# Mutating a minibinder against a Borreliaceae metallo-beta-lactamase domain protein

The target was a metallo-beta-lactamase domain-containing protein from Borreliaceae.

Target sequence: MKLKNFILGDIRTNSYVIYSEDLLIRDAIIIDIGQHPIKLIDFLENENLLPKKLFLTHTHFDHIAGLPLLLKRYKDIKVYVHKEEFKGFFSSKHNLSYLIGDDGFCLKEDIGFDYEFVCDGDLVEFLDTKIEIFFVPGHSPGSISYRVEDMFFSGDVLFKGSIGRTDFFHSDYDVLCSSLKKIDRVIKNGYKIYPGHGFPTNIEKERNLNLSFIKAISQ

Starting binder: GFIFKFYKNLKNPKKFKKIVKNHKEMLKKAEKQVGVEPDEEIKKKLENSDPDEFLKLLGEYRGKLLKKQGVDVDQFESKQEFLELIFIL

Predicted complex (target, then binder):
């Protein structure tokens, strides 16, 4: 599988396109969709890729901000999300955009799109591989990480040198610590980590150098 | 973008009052999560601040709380990076 990262919007949210090495295969998937995804859409068009599935790590506003434009271009894309995150599509409080003012971000209630709820341990097929679902709450109540081959898309749970914030109304530090312990247990050496913000890393570096991660898994 | 919209909303008195209220409520949760005594004086200062003073006070106090959670807040060299901290980390 090939991977392309797009840093989207002024909050600098990572959106990832995963697609085949075989140039005859058009099918692609996307993980998170940041604001103004024009460069991501241009890439899909220039590479003759058709995104079939969008996987959301969570529905904080910066990870879903590009969804209206994406749906306008690709009406049949299927959106995968945890059920606890669904209200974030339509609530500025639950997606945290209320913190920027009354004119935050929400999808219009009549937007209509194809979606499916995912649960911990689910496997979603994509070409000759599987997208593995990890329920990792704490940063948000329905945060999901995705494993595709040797790639782990951590969302806003684990960053290079940091961990997710838990100072929001729907977040919980002790729950995040349990999720980080789960990640430490199930993600082996050799896995690459692709976070919702910042640079990629690997689990070895975070175990040795990330003080917040080390503290969290020692709780 | 969202950070630009935030700055625009700070200049509107009605929206500013609501922004202050919402961030004060978030700070109460943050204090509980970190396990520090609530700082009611800083919340009073935030309530009585203008937009520029609000950003400075909010950033300083949230930076303090995030540092106690192990976030490296000293790595930020610009106001833009600091505002990104308010929304991301």
């Amino acid at each position: 599988m090939k991977l392309k990262n797009f840093i989207l919007g002024d909050i600098r949210t990572n959106s990832y396109v995963i697609y085949s090495e075989d140039l005859l295969i058009r099918d692609a998937i996307i993980i998170d969709i940041g604001q103004h995804p024009i460069k991501l859409i241009d890439f899909l068009e220039n590479e003759n890729l058709l995104p079939k599935k969008l996987f959301l790590t969570h529905t904080h506003f910066d990870h879903i901000a590009g969804l209206p434009l994406l749906l306008k271009r690709y009406k049949d894309i299927k959106v995968y999300v945890h059920k606890e995150e669904f209200k974030g599509f339509f609530s500025s409080k639950h997606n945290l955009s209320y913190l920027i003012g009354d004119d935050g971000f929400c999808l219009k209630e009549d937007i209509g799109f194809d979606y499916e709820f995912v649960c911990d341990g689910d496997l979603v097929e994509f070409l000759d591989t599987k997208i593995e679902i990890f329920f990792v709450p704490g940063h948000s109540p329905g945060s999901i990480s995705y494993r595709v081959e040797d790639m782990f898309f951590s969302g806003d749970v684990l960053f290079k040198g940091s961990i997710g914030r838990t100072d929001f109304f729907h977040s919980d530090y002790d729950v995040l610590c349990s999720s980080l312990k789960k990640i430490d247990r199930v993600i082996k050496n050799g896995y690459k980590i692709y976070p919702g913000h910042g640079f990629p890393t690997n689990i070895e570096k975070e175990r040795n150098l990330n003080l917040s991660f080390i503290k969290a898994i020692s709780q | 973008g969202f950070i630009f919209k935030f700055y625009k909303n700070l200049k509107n008195p009605k929206k500013f009052k609501k922004i202050v209220k919402n961030h004060k409520e978030m700070l109460k949760k943050a204090e509980k999560q970190v396990g520090v005594e609530p700082d009611e004086e800083i919340k009073k200062k935030l309530e009585n601040s203008d937009p520029d003073e609000f950003l400075k006070l909010l950033g300083e106090y949230r930076g303090k709380l995030l540092k106690k959670q192990g976030v490296d807040v000293d790595q930020f060299e610009s106001k833009q990076e600091f505002l990104e901290l308010i929304f991301i980390l």

Every structure and effect on binding here is a prediction model's presumably reasonable guess, and none was measured.

Mutant 1. Changing the binder's lysine 15 to methionine and phenylalanine 87 to leucine left it about as likely to bind, by the model. Met15 gained contacts with target loop residues Gly101, Asp102 and Asp103, while Leu87 lost the ring's packing against target Ile11 and Ile100. Gain and loss may have cancelled. The starting design remained the baseline, the best so far and the parent of the next mutant.

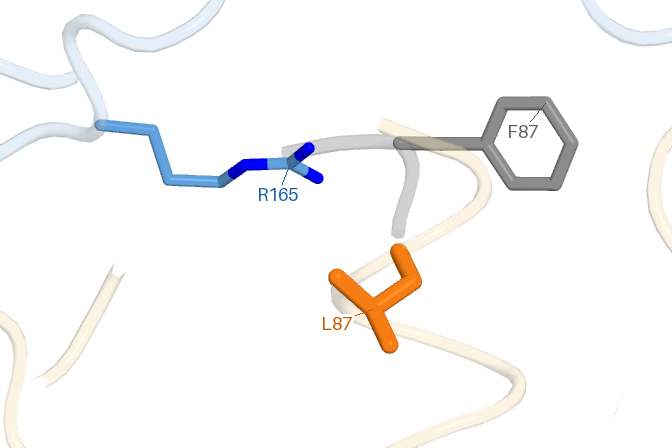
Phenylalanine 87 to leucine near target Arg165, with the old binder overlaid on the new pose, the old side chain gray, the new orange and the target blue. Dashes in these pictures mark polar contacts in a single prediction; a bond that most other predictions lack is treated as absent in the text.

Mutant 2. Lysine 5 to glutamate and glycine 70 to aspartate made little difference to the predicted chance of binding. Asp70 kept a backbone hydrogen bond to target Ser212, adding a hydrogen bond to Tyr173 and a salt bridge with Lys215. Perhaps offsetting this, Glu5 only grazed target Ile100, where the lysine had rested, and binder Met26 lost its packing.

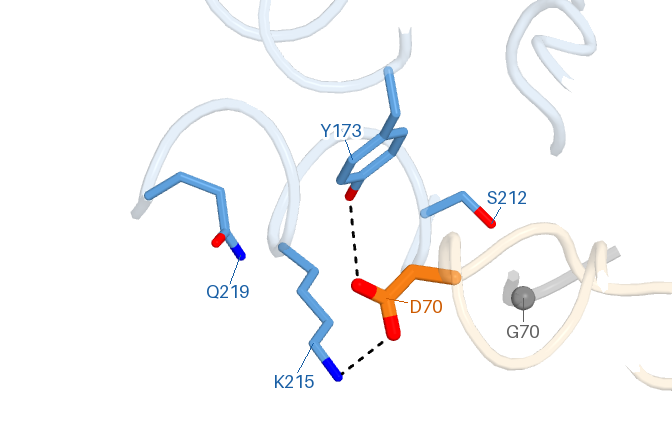
Glycine 70 to aspartate, with target Tyr173, Ser212 and Lys215.

Mutant 3. With isoleucine 86 to glutamine and leucine 89 to phenylalanine, the model found binding about equally likely. Gln86 retained the hydrogen bond to target Arg165, a main-chain contact that needs no particular side chain. Leu89 had lain against target Phe159 and Arg165, whereas the bulkier Phe89 made only glancing contacts.

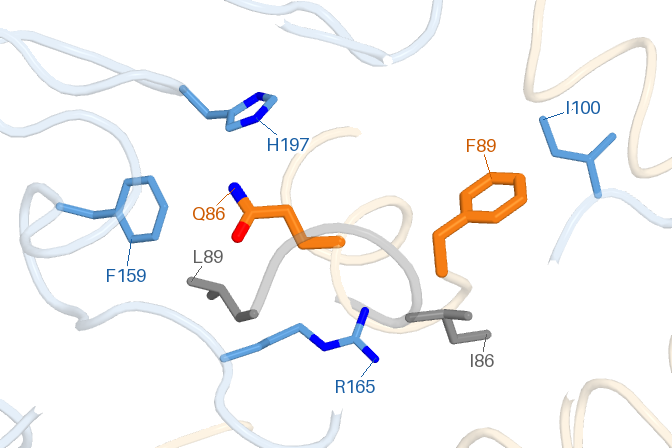
Isoleucine 86 to glutamine and leucine 89 to phenylalanine, overlaid near target Ile100, Phe159, Arg165 and His197.

Mutant 4. Phenylalanine 87 to tryptophan and leucine 89 to threonine also left the modelled odds level. Trp87 added target Leu99 to its hydrophobic partners, Ile11 and Ile100. Thr89 left target Phe159 and Arg165, forming backbone hydrogen bonds to His58, His60 and His139 and another bond to Asp62. The contacts did not explain why these additions brought no gain.

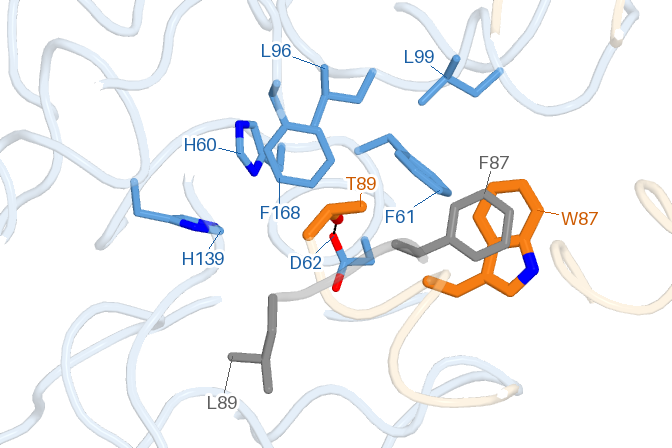
Phenylalanine 87 to tryptophan and leucine 89 to threonine, overlaid near target His60, Asp62, Leu99 and His139.

Mutant 5. Isoleucine 19 to tyrosine and arginine 62 to tyrosine made the design far less likely to bind, by the model. Tyr19 stayed against target Ile100 and hydrogen-bonded to its backbone, but lost Gly101. Uncharged Tyr62 could not replace the arginine's salt bridge to target Asp167. That loss may have outweighed any relief from repulsion by target Arg165, though either mutation could have been responsible.

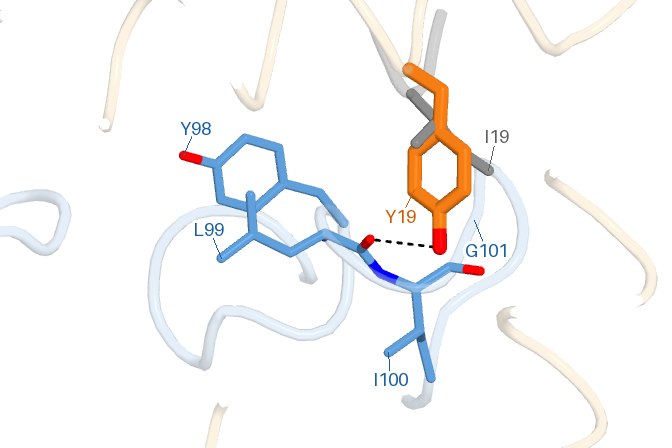
Isoleucine 19 to tyrosine, beside target Tyr98 through Gly101.

Mutant 6. After asparagine 22 to glutamate and histidine 23 to phenylalanine, the model judged the design more likely to bind. The old residues had hydrogen-bonded to the backbone of target Tyr98 and Leu99. Those bonds went, but Glu22 lay against both residues and Phe23 stayed on Leu99. Nonpolar contact may suit this hydrophobic patch better, although neither mutation was tested alone. Both were carried into the new baseline.

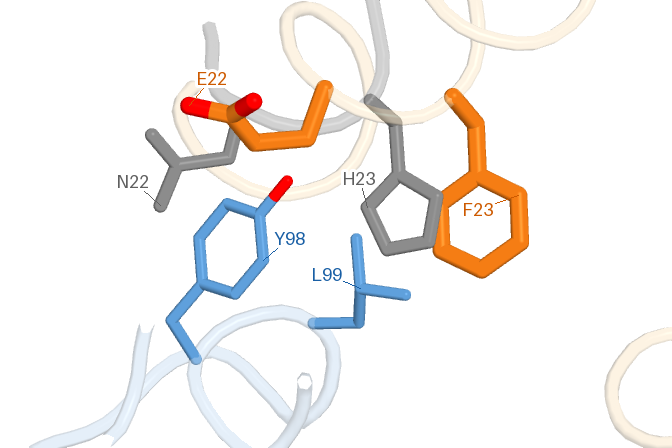
Asparagine 22 to glutamate and histidine 23 to phenylalanine, with target Tyr98 and Leu99.

Mutant 7. Phenylalanine 2 to tryptophan with leucine 89 to valine was predicted to be about as likely to bind as that baseline. Trp2 kept target Ile11, Gln35, Phe61 and Phe105, losing Ala65 and Ile100 but adding a hydrogen bond to Gln35. The site apparently accepted another aromatic ring. Leu89 touched the target only lightly in this baseline, so valine had little to lose.

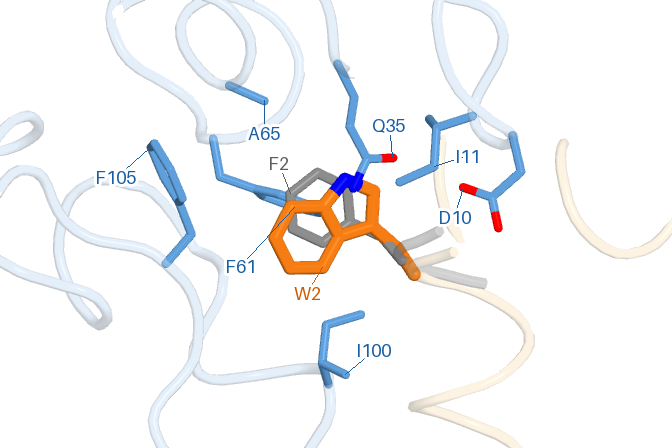
Phenylalanine 2 to tryptophan, among target Ile11, Gln35, Phe61 and Phe105.

Mutant 8. Mutating lysine 15 to asparagine and glutamate 84 to threonine hardly moved the computed likelihood of binding. Asn15 gave up the lysine's contact with target Gly101, and short, neutral Thr84 lost a salt bridge with target Arg12. Neither contact seemed essential, perhaps because water competes well for charged groups.

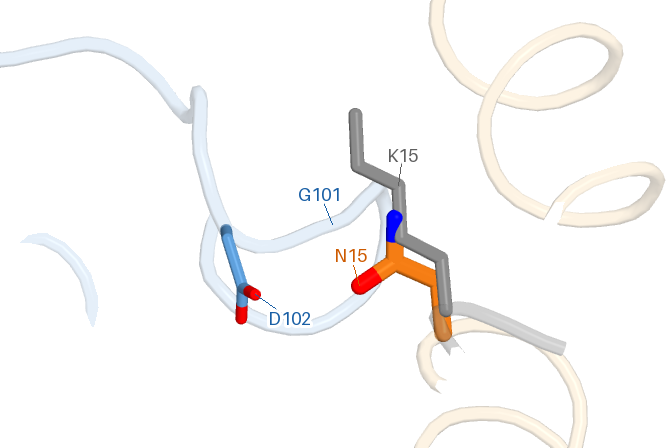
Lysine 15 to asparagine, near target Gly101 and Asp102.

Mutant 9. Lysine 5 to methionine and isoleucine 88 to tryptophan left binding roughly as likely in the model. Met5 could not keep the lysine's salt bridge with target Asp102. Trp88 stayed on target His197 and exchanged Ile11 for Phe159, plausibly an even trade of hydrophobic partners.

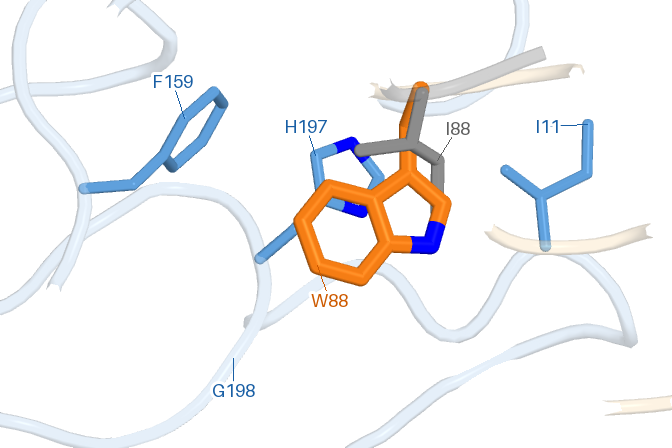
Isoleucine 88 to tryptophan, with target Ile11, Phe159 and His197.

Mutant 10. For glutamate 22 to isoleucine and glutamate 84 to arginine, the predicted chance of binding was essentially unchanged. Ile22 held on to target Tyr98 but not Leu99. Reversing the charge at binder position 84 removed the bridge to target Arg12, again suggesting that it was dispensable.

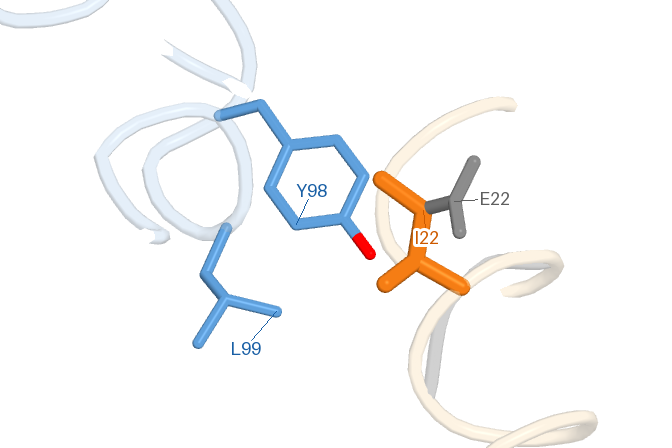
Glutamate 22 to isoleucine, beside target Tyr98 and Leu99.

Mutant 11. With phenylalanine 2 to serine and isoleucine 19 to threonine, binding became much less likely, by the model. Phe2 had nestled among target Ile11, Phe61, Ala65 and Phe105, a site that small, polar Ser2 merely brushed. Thr19 lost the isoleucine's hold on target Ile100 and Gly101. Lost hydrophobic packing was the probable cause, though the two effects could not be separated.

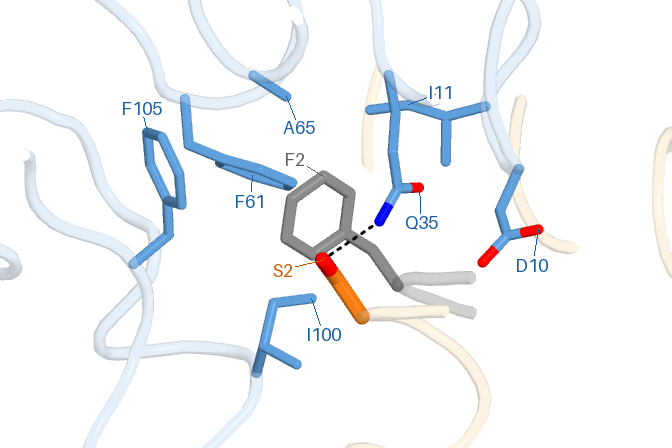
Phenylalanine 2 to serine, among target Ile11, Phe61, Ala65 and Phe105.

Mutant 12. Glutamine 69 to methionine and phenylalanine 87 to tyrosine lowered the modelled likelihood of binding. In the baseline, Gln69 and Phe87 had made backbone hydrogen bonds to target Ser212 and Arg165, respectively, and both faded to faint contacts. Since the replacements have the same main-chain atoms, they may have shifted how the binder sat.

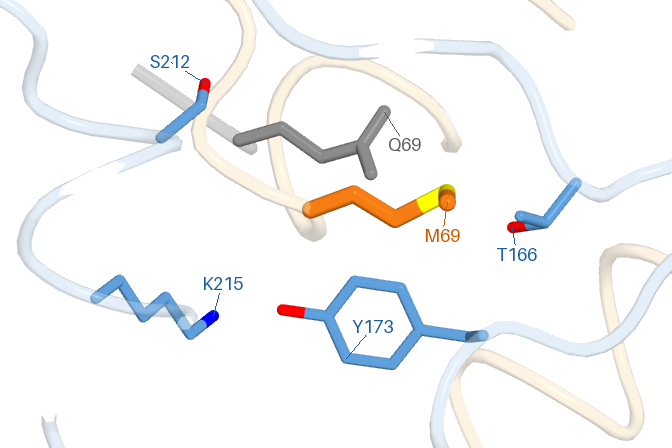
Glutamine 69 to methionine, near target Thr166, Tyr173 and Ser212.

Mutant 13. The design carrying glutamine 33 to histidine and phenylalanine 87 to methionine was less likely to bind, the model indicated. His33 still leaned on target Tyr173 but lacked the glutamine's hydrogen bond to Thr166, possibly because a rigid ring adjusts less easily. Met87 lost the backbone bond to target Arg165, so either mutation could have contributed.

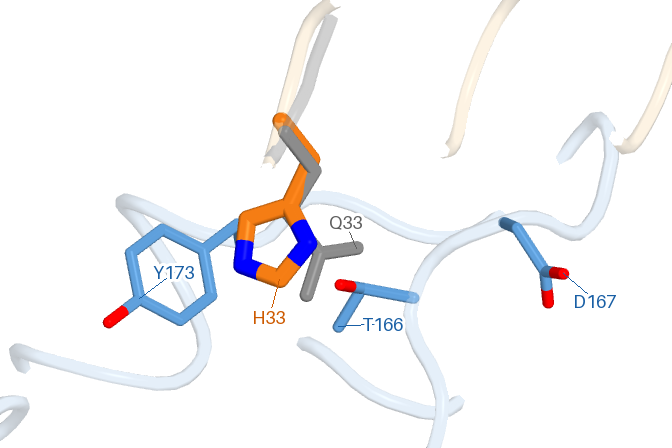
Glutamine 33 to histidine, with target Thr166, Asp167 and Tyr173.

Mutant 14. Methionine 26 to isoleucine and leucine 89 to tyrosine made binding more likely, by the model. Ile26 kept the methionine's target partners, Leu99, Asp167 and Phe168, while Tyr89 settled against target Phe159, which the leucine had only skimmed. Binder Gln33 also engaged target Thr166 more fully. A stiffer side chain at 26, aromatic pairing at 89, or both may have helped. This mutant became the baseline.

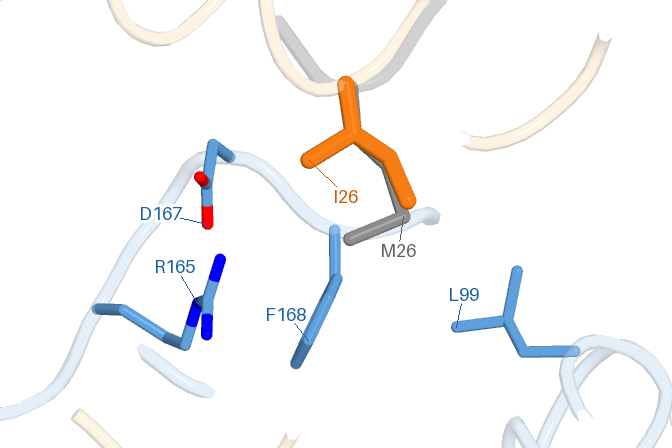
Methionine 26 to isoleucine, with target Leu99, Asp167 and Phe168.

Mutant 15. Phenylalanine 2 to alanine and leucine 66 to phenylalanine left the design far less likely to bind in the prediction. Ala2 kept the backbone hydrogen bond to target Asp10 and contact with Phe61, but lost Ile11, Gln35, Ala65 and Phe105. Binder position 66 had little contact before or after. The missing ring was therefore the likelier cause, although Phe66 could have disturbed the binder itself.

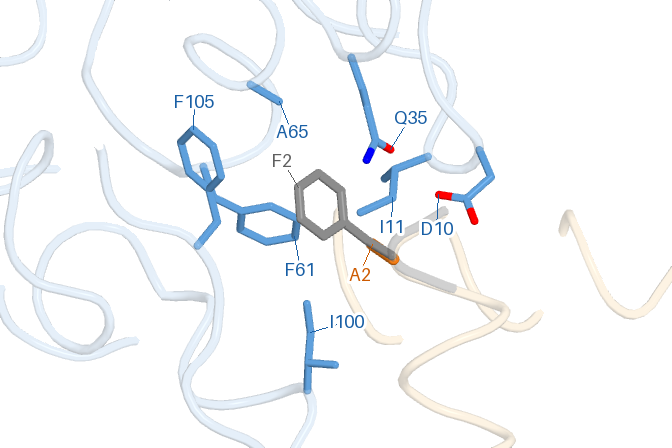
Phenylalanine 2 to alanine, among target Asp10, Ile11, Phe61 and Phe105.

The best design overall was mutant 14, carrying Glu22, Phe23, Ile26 and Tyr89. By the model, it was far more likely to bind than the starting design, and its interface was predicted with confidence.

Final binder: GFIFKFYKNLKNPKKFKKIVKEFKEILKKAEKQVGVEPDEEIKKKLENSDPDEFLKLLGEYRGKLLKKQGVDVDQFESKQEFLELIFIY

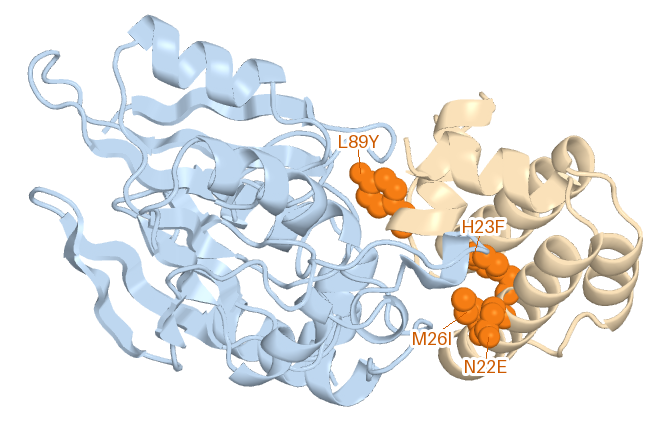
The final complex, with the target pale blue, the binder pale orange and the mutated side chains as orange spheres.

The predictions favored an aromatic ring at binder position 2, facing target Ile11, Phe61 and Phe105. They also favored hydrophobic side chains along target Leu99 and Ile100, supplied by binder Ile19, Phe23 and Ile26. Tyrosine at 89, against target Phe159, accompanied a gain, while phenylalanine, threonine and valine appeared only in neutral pairs. The polar contacts that seemed worth keeping were binder Arg62 with target Asp167 and binder Gln33 with target Thr166. Binder positions 5, 15 and 84 tolerated varied chemistry.

The model's results argued against small residues at binder position 2, tyrosine or threonine at 19, and removing the charge at 62. They also suggested caution in replacing Gln33, Gln69 or Phe87. Because every mutation came with a partner, each of these preferences remained an inference.